# Antibody mutations against the KH-like domain of GTPase Der

The target is the KH-like domain of GTPase Der from Stenotrophomonas maltophilia.

Target sequence: KTFTTSEVNKALEVAYETNPPPTIRGHVSKLRYVHPAGANPPTFIVHGTRLKELQESYKRYLENFFRKRFKLIGTPVSFIFREGT

Starting antibody Fv, each chain numbered sequentially: VH: QVQLQQSGPRLVRPSQTLSLTCAISGDSADLTSAIWSWIRQSPSRGLEWLGRTYYNEEWTNDYAVSVKSRITVNPDTSRNQFTLQLNSVTPEDTALYYCARRGLVLRSGEGPAIRYWGQGTLVTVSS VL: QSALTQPASVSGSPGQSITISCTGTSSVIRYGNYLNWYQQHPDKAPKVLLYEASERASGVSSRFSGSKSGNTASLTISGLQAEDQADYHCSSRLNPRTYVFGGGTKLTVL

Here is the predicted structure of the unmutated complex.
Amino acid sequence: KTFTTSEVNKALEVAYETNPPPTIRGHVSKLRYVHPAGANPPTFIVHGTRLKELQESYKRYLENFFRKRFKLIGTPVSFIFREGT
Amino acid sequence: QVQLQQSGPRLVRPSQTLSLTCAISGDSADLTSAIWSWIRQSPSRGLEWLGRTYYNEEWTNDYAVSVKSRITVNPDTSRNQFTLQLNSVTPEDTALYYCARRGLVLRSGEGPAIRYWGQGTLVTVSS
Amino acid sequence: QSALTQPASVSGSPGQSITISCTGTSSVIRYGNYLNWYQQHPDKAPKVLLYEASERASGVSSRFSGSKSGNTASLTISGLQAEDQADYHCSSRLNPRTYVFGGGTKLTVL
């Protein structure tokens, strides 16, 4: 149940390409990269800009995408969103 | 750097299938690392995005509604190329056809724009 | 009938600033992360100028700038030069999986 930075970033890139977050009032959330952090539960830290503006439905989309991609169905998964430049 | 080299016939009869090939070379030639597209251009319609293929655990295709019933885009990893097939062509399919490469959006510097284009192939559909 | 509308032509004199508009429906404009501008000289493939509405591609002069307001994106070229004479295209996502180009704008430098 360990993940490489390379494989989790590929997952984020495909999730974004498949369903990008919508622009809200002219503001665009940008997902820049992700890395694994912690194992109990599996935890992913997503970095980007304007992440406080992400809709909860979009955050849930990412969680479900990762859960399916990494075969974590039935496993609690944690996402942390950190803003930076 | 990546280079896209197009090949295929320049004259196609109505009702036949237009087939074009795009061969990829250079340091970004891995087909699974990018999004591969076909775009055409005509004086009456300008630039027209036709479709793309990209890898997501399997090859995924997306096509413009206007051609969806007639188009196929196929990757060929063994020959490092991808192809366009457009069935049942009419004179309205006469255009300059481009293949193109776009990087995945999250990578800095590549963005969502199409940075690499083939040289273009003018295909005439006429009897 | 493109979902992105551009003027057919614009003109300007050397040294002036010109603006080219790209207007879409609200559904198309919601994908502002994918709004791009391309420059195309005769007999050449398009070259990216701007992506994400306002970000300049590598090697593109600061004379090219972009903005977006409401359903309209704008490309502005300041300090107009003869080599800016070309066709200019905007593009965006039509929906999450497909893309569209505007009809294109021919810029003439007088």

All structures and binding effects described here are computed predictions, not laboratory measurements.

## Heavy-chain Tyr54Phe and Val105Ile

Q: Are these mutations predicted to be deleterious to binding?

A: No, they look neutral, so the starting design remains the baseline. In CDR-H2, Phe54 lacks tyrosine's hydroxyl and trades packing against target Glu17 for faint contact with Val14 and Thr18. In CDR-H3, Ile105 loses valine's contact with target Tyr16.

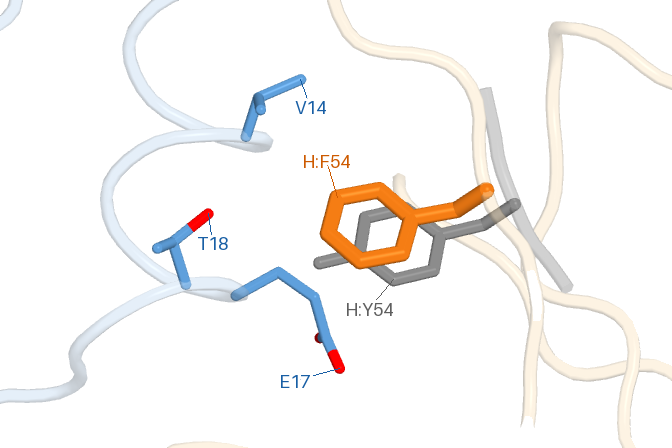
Heavy-chain Tyr54Phe, old side chain gray and new orange, with target Val14, Glu17 and Thr18 in blue. In every panel, a dashed line is a polar contact in that particular model; the description keeps to bonds found in a majority of the models.

## Heavy-chain Asn56Trp and light-chain Tyr34Thr

Q: Relative to the baseline, would this pair be expected to raise or lower binding?

A: Neither, most likely. In CDR-H2, Trp56 gives up a hydrogen bond to target Arg69 but spreads across Lys10, Ala11, Val14, Phe65 and Arg69. In CDR-L1, the smaller Thr34 leaves target Pro20 and only grazes Tyr16. Gains and losses may cancel.

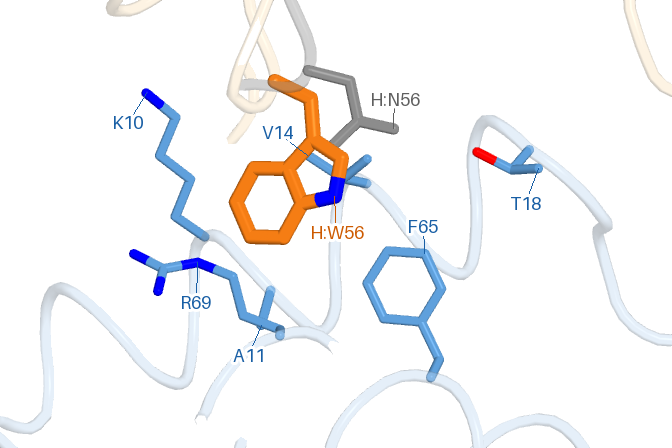
Heavy-chain Asn56Trp with target Lys10, Val14, Phe65 and Arg69.

## Heavy-chain Val105Ser and Ala113Gly

Q: What happens to predicted affinity when these CDR-H3 mutations are introduced?

A: It rises, and this mutant becomes the baseline. Val105 rests against target Tyr16, whereas Ser105 hydrogen-bonds to target Glu17, whose carboxylate plausibly suits a small polar neighbour. Heavy-chain Arg52 shifts from target Glu17 to Thr18. Position 113 makes no lasting contact either way, but glycine could alter the loop, so neither mutation earns sole credit.

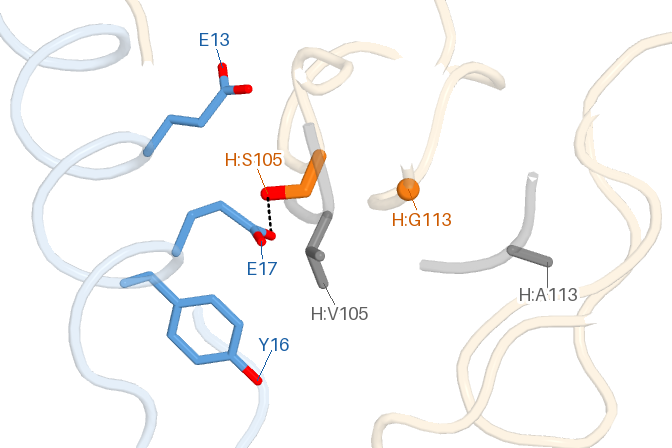
Heavy-chain Val105Ser and Ala113Gly with target Glu13, Tyr16 and Glu17.

## Light-chain Asn33Thr and Arg97Lys

Q: State whether this pair is favourable or unfavourable for predicted binding.

A: Neither, and the baseline stands. In CDR-L1, position 33 moves its hydrogen bond from the target's Gly26 backbone to Thr23 while staying against Val28. In CDR-L3, Lys97 keeps arginine's charge and its marginal contact with target Thr18.

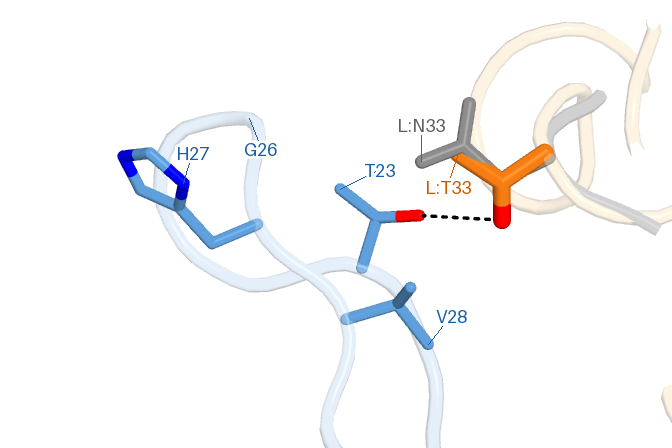
Light-chain Asn33Thr with target Thr23, Gly26 and Val28.

## Heavy-chain Tyr54His and light-chain Arg93Asn

Q: Are these mutations expected to increase affinity?

A: No; a large decrease is expected. In the baseline, Tyr54 lies against target Thr18, while Arg93 in CDR-L3 bonds to both the carboxylate and backbone of target Glu17. Short, neutral asparagine cannot form that salt bridge. This is only a possible cause, since both positions change and the mutant cannot be reliably placed on the target.

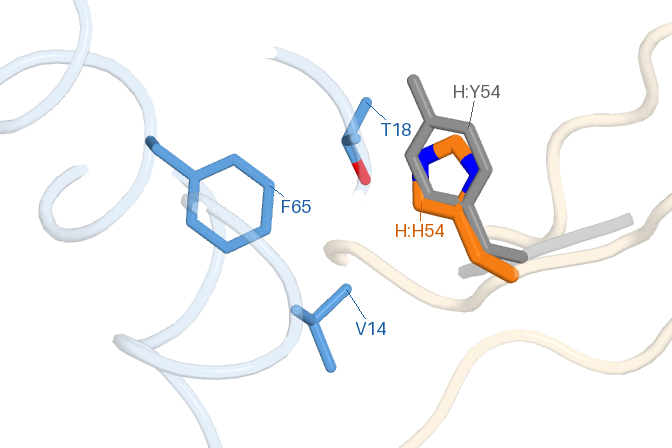
Heavy-chain Tyr54His with target Val14, Thr18 and Phe65.

## Heavy-chain Asn56Asp and light-chain Tyr34Ala

Q: Is this pair predicted to be deleterious to binding?

A: Yes, deleterious. Asp56 lacks asparagine's amide donor and loses both the hydrogen bond to the target's Phe65 backbone and contact with Arg69. Ala34 gives up tyrosine's contacts with target Tyr16, Pro20, Pro21 and Val28. Either loss could be responsible.

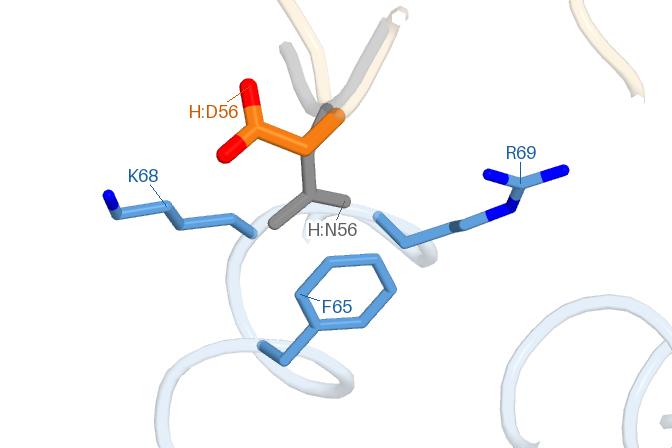
Heavy-chain Asn56Asp with target Phe65, Lys68 and Arg69.

## Heavy-chain Arg102Gly and Pro112Arg

Q: Would these CDR-H3 mutations be expected to raise or lower binding?

A: Neither, most likely, so they are not kept. Gly102 removes a salt bridge to target Glu17. Arg112 settles against target Tyr16, where proline only brushes Glu17. The bridge may be dispensable, or the new packing may offset its loss.

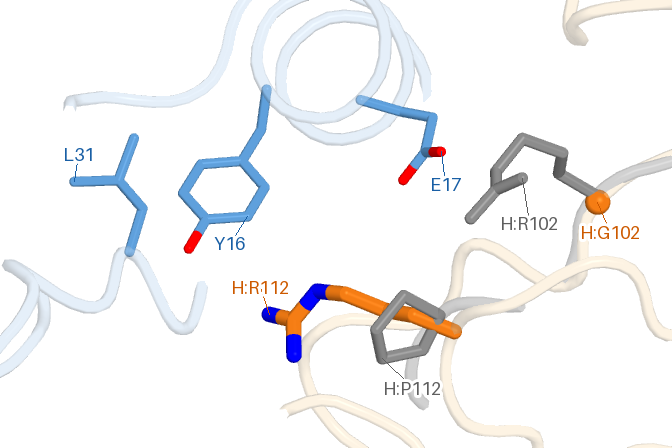
Heavy-chain Pro112Arg and Arg102Gly with target Tyr16, Glu17 and Leu31.

## Light-chain Tyr34Arg

Q: What happens to predicted affinity with this mutation?

A: It holds steady, and the baseline keeps tyrosine. Arg34 stays against target Pro20 and replaces the ring's other contacts with hydrogen bonds to target Tyr16 and the Ser29 backbone. A long polar side chain can apparently stand in for the aromatic one.

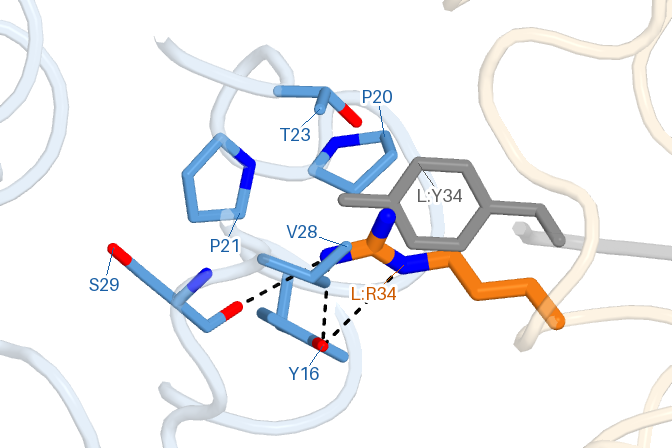
Light-chain Tyr34Arg with target Tyr16, Pro20, Pro21 and Ser29.

## Heavy-chain Tyr54Gln

Q: State whether this mutation is favourable or unfavourable for predicted binding.

A: Unfavourable. Gln54 replaces packing against target Thr18 with a hydrogen bond and also touches Val14, so the contacts alone do not explain the decline. Since phenylalanine is tolerated in an earlier pair, this helical surface may prefer a large aromatic ring.

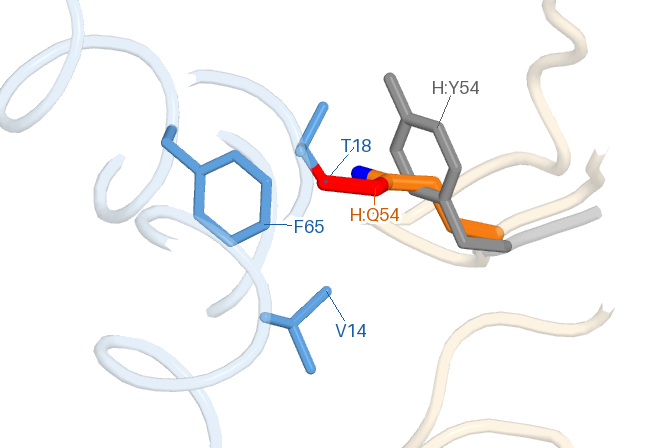
Heavy-chain Tyr54Gln with target Val14, Thr18 and Phe65.

## Heavy-chain Leu106Arg and light-chain Arg93Gly

Q: Is this pair expected to increase affinity?

A: No; a steep decrease is expected, and no dependable bound structure emerges. Arg106 puts a charge where the CDR-H3 leucine nestles against target Leu12 and Glu13. Gly93 removes the side chain that holds target Glu17 and Pro20. Losing light-chain Arg93 again accompanies a large drop, which implicates it without isolating it.

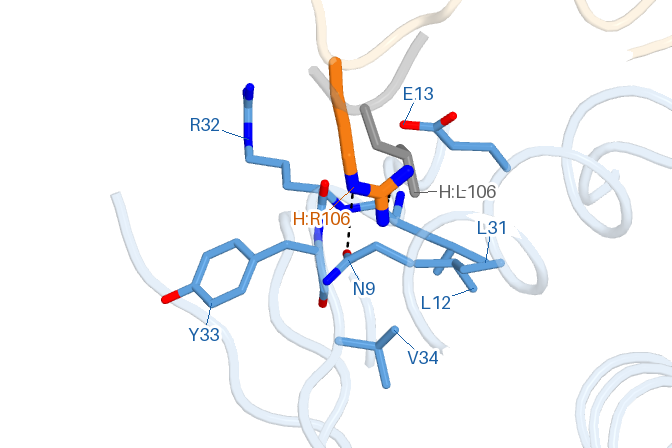
Heavy-chain Leu106Arg with target Leu12, Glu13, Leu31 and Arg32.

## Heavy-chain Arg52Leu

Q: Is this CDR-H2 mutation predicted to be deleterious to binding?

A: Yes. Arg52 lies against target Thr18 and hydrogen-bonds to its backbone, while Leu52 makes no stable contact, probably because it is shorter and nonpolar. New contacts elsewhere, including a salt bridge from heavy-chain Asp30 to target Lys10, do not compensate.

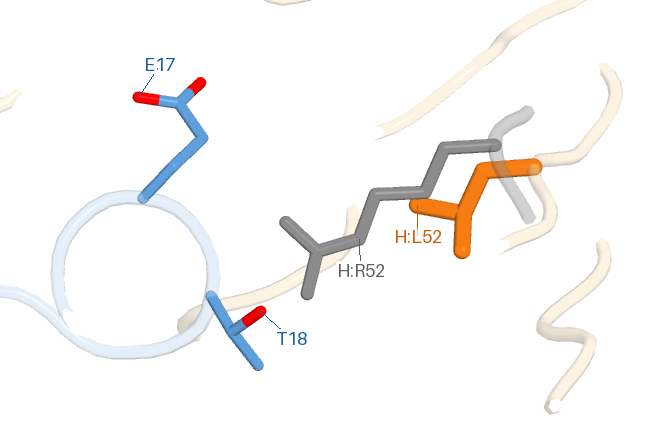
Heavy-chain Arg52Leu with target Glu17 and Thr18.

## Heavy-chain Ser33Thr and Glu57Trp

Q: Relative to the baseline, would this pair be expected to raise or lower binding?

A: Raise it, most likely, and both mutations join the baseline. In CDR-H1, Thr33 packs against target Lys10, whereas serine only skims Val14 and Arg69. In CDR-H2, Glu57 hardly reaches target Lys68, but Trp57 lies against Lys68 and Lys71, plausibly along their hydrocarbon stems. Either mutation could supply the gain.

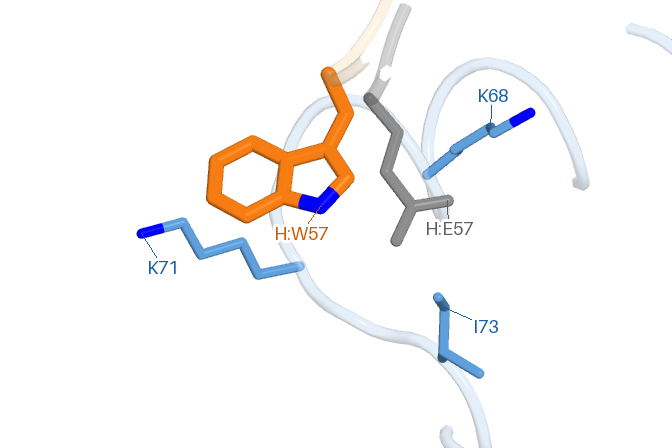
Heavy-chain Glu57Trp with target Lys68, Lys71 and Ile73.

## Heavy-chain Ile35Val

Q: What happens to predicted affinity when this CDR-H1 mutation is introduced?

A: It rises, and Val35 is carried forward. Valine keeps contact with target Glu17 but releases Thr18. Heavy-chain Ser105 gains a backbone hydrogen bond to target Glu17 and contact with Tyr16, and heavy-chain Tyr54 reaches target Phe65. Less bulk may let the helix seat better, even though light-chain Arg93 loses its salt bridge.

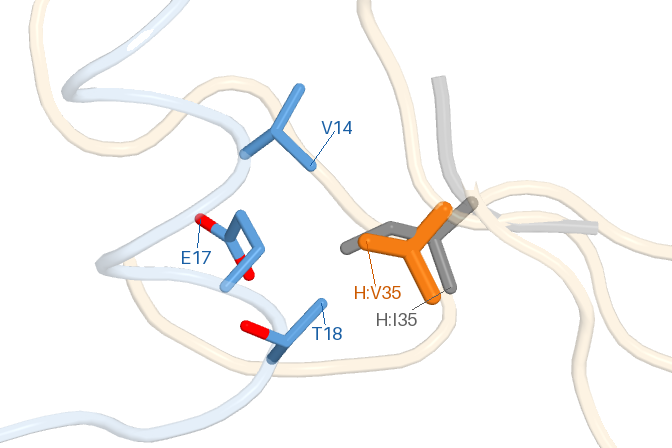
Heavy-chain Ile35Val with target Val14, Glu17 and Thr18.

## Heavy-chain Asn56Lys and light-chain Pro96His

Q: State whether this pair is favourable or unfavourable for predicted binding.

A: Unfavourable. Lys56 still touches target Phe65 but loses the bond to its backbone and the contact with Arg69. In CDR-L3, His96 stays peripheral, like proline, just brushing target Thr18 and Asn19. Position 56 is the likelier cause, though it is not isolated here.

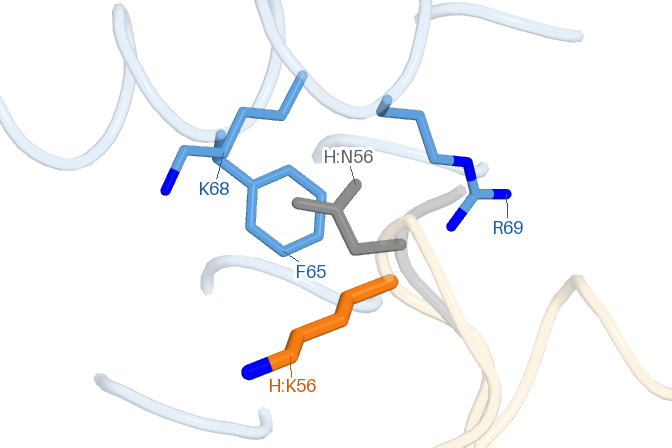
Heavy-chain Asn56Lys with target Phe65, Lys68 and Arg69.

## Heavy-chain Arg52Lys and Ser105Pro

Q: Are these mutations expected to increase affinity?

A: No; a large decrease is expected. Lys52 keeps the hydrogen bond to target Thr18 but not the packing. Pro105, with neither a backbone NH nor a hydroxyl, loses serine's hydrogen bonds to target Glu13 and Glu17. The salt bridge from heavy-chain Arg107 to target Glu13 also disappears. Proline looks the more disruptive change, but lysine may contribute.

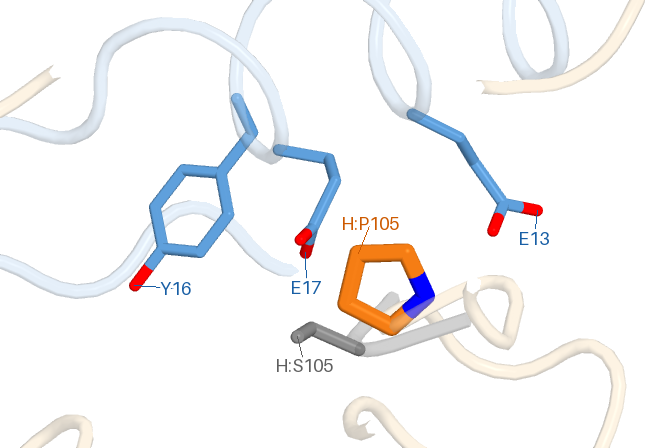
Heavy-chain Ser105Pro with target Glu13, Tyr16 and Glu17.

## Heavy-chain Leu106Phe

Q: Is this mutation predicted to be deleterious to binding?

A: Yes, deleterious. Phe106 keeps leucine's packing against target Leu12, Glu13, Tyr16 and Arg32 and adds Leu31. However, the backbone hydrogen bonds from heavy-chain positions 105 and 106 to the target helix are lost, suggesting that the ring displaces the loop.

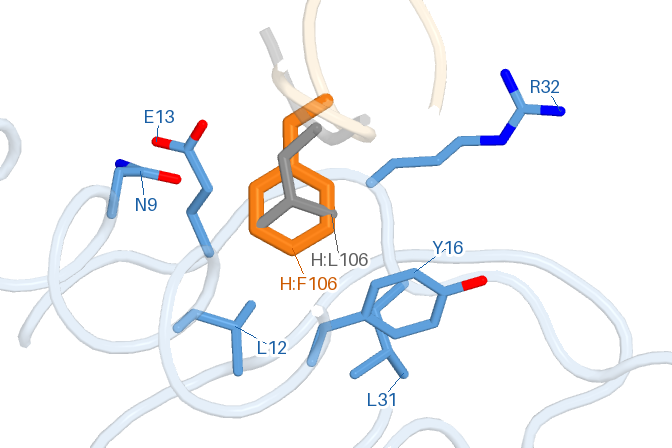
Heavy-chain Leu106Phe with target Leu12, Glu13, Tyr16, Leu31 and Arg32.

## Heavy-chain Trp57Glu and Ser105Val

Q: Would this pair be expected to raise or lower binding?

A: Lower it, most likely. Both mutations restore starting residues. Glu57 keeps target Lys68 but loses Lys71, and Val105 keeps target Tyr16 but loses the hydrogen bonds to Glu13 and Glu17. At least one of heavy-chain Trp57 and Ser105 therefore appears to matter.

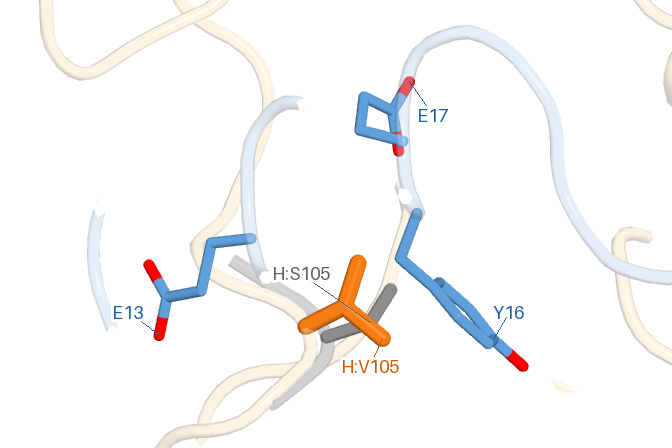
Heavy-chain Ser105Val with target Glu13, Tyr16 and Glu17.

## Heavy-chain Asn56His

Q: What happens to predicted affinity with this mutation?

A: It falls. Like aspartate and lysine, His56 touches target Phe65 without bonding to its backbone or packing against Arg69. Asparagine's compact amide seems to fit this spot; tryptophan, tolerated in an earlier baseline, may compensate through broader packing.

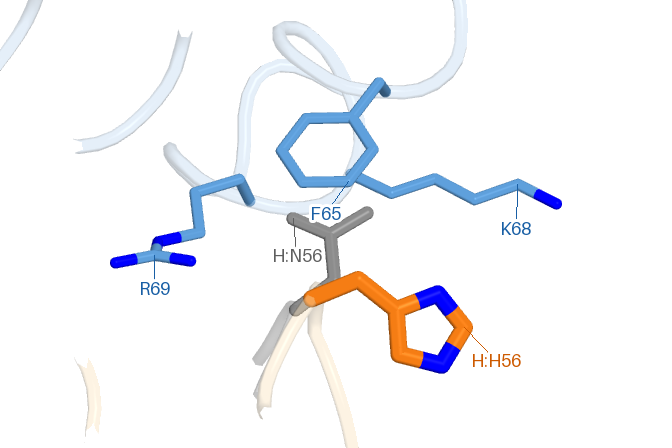
Heavy-chain Asn56His with target Phe65, Lys68 and Arg69.

## The resulting design

The best design carries heavy-chain Ser33Thr, Ile35Val, Glu57Trp, Val105Ser and Ala113Gly, and is predicted to bind far better than the start.

Final sequence: VH: QVQLQQSGPRLVRPSQTLSLTCAISGDSADLTTAVWSWIRQSPSRGLEWLGRTYYNWEWTNDYAVSVKSRITVNPDTSRNQFTLQLNSVTPEDTALYYCARRGLSLRSGEGPGIRYWGQGTLVTVSS VL: QSALTQPASVSGSPGQSITISCTGTSSVIRYGNYLNWYQQHPDKAPKVLLYEASERASGVSSRFSGSKSGNTASLTISGLQAEDQADYHCSSRLNPRTYVFGGGTKLTVL

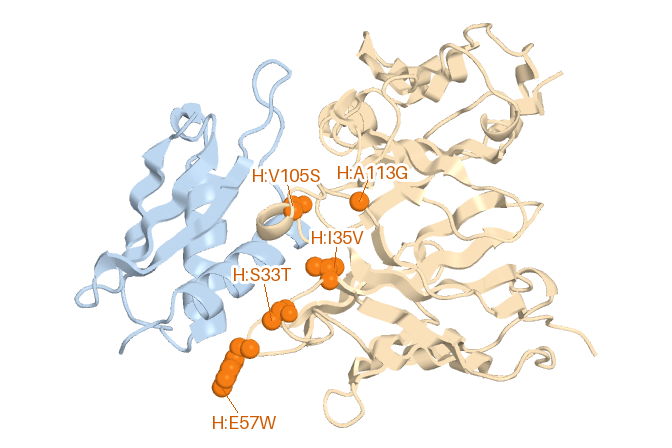
The final complex, target pale blue and binder pale orange, with side chains that differ from the start as orange spheres.

## What this target wants from a binder

The predictions favour close polar contact with the target helix around Glu13, Glu17 and Thr18. On the heavy chain, that means a small hydrogen-bonding serine at 105, a compact valine at 35, leucine at 106 and a long, polar arginine at 52. Heavy-chain Arg102 and Arg107 supply salt bridges, though Arg102 can go when Pro112Arg accompanies it. Light-chain Arg93 engages target Thr18, Asn19 and Pro20, while light-chain position 34 accepts tyrosine or arginine.

Around target Phe65, Lys68, Arg69 and Lys71, the predictions favour a large aromatic ring at heavy-chain 54, asparagine at 56 and tryptophan at 57.

They disfavour heavy-chain Leu52, Gln54, His56 and Phe106, each tested alone. Paired mutations also caution against heavy-chain His54, Pro105, Arg106 or a charge at 56, and against replacing light-chain Arg93. Extra packing appears to be a poor trade when it costs CDR-H3 its backbone hydrogen bonds to the helix.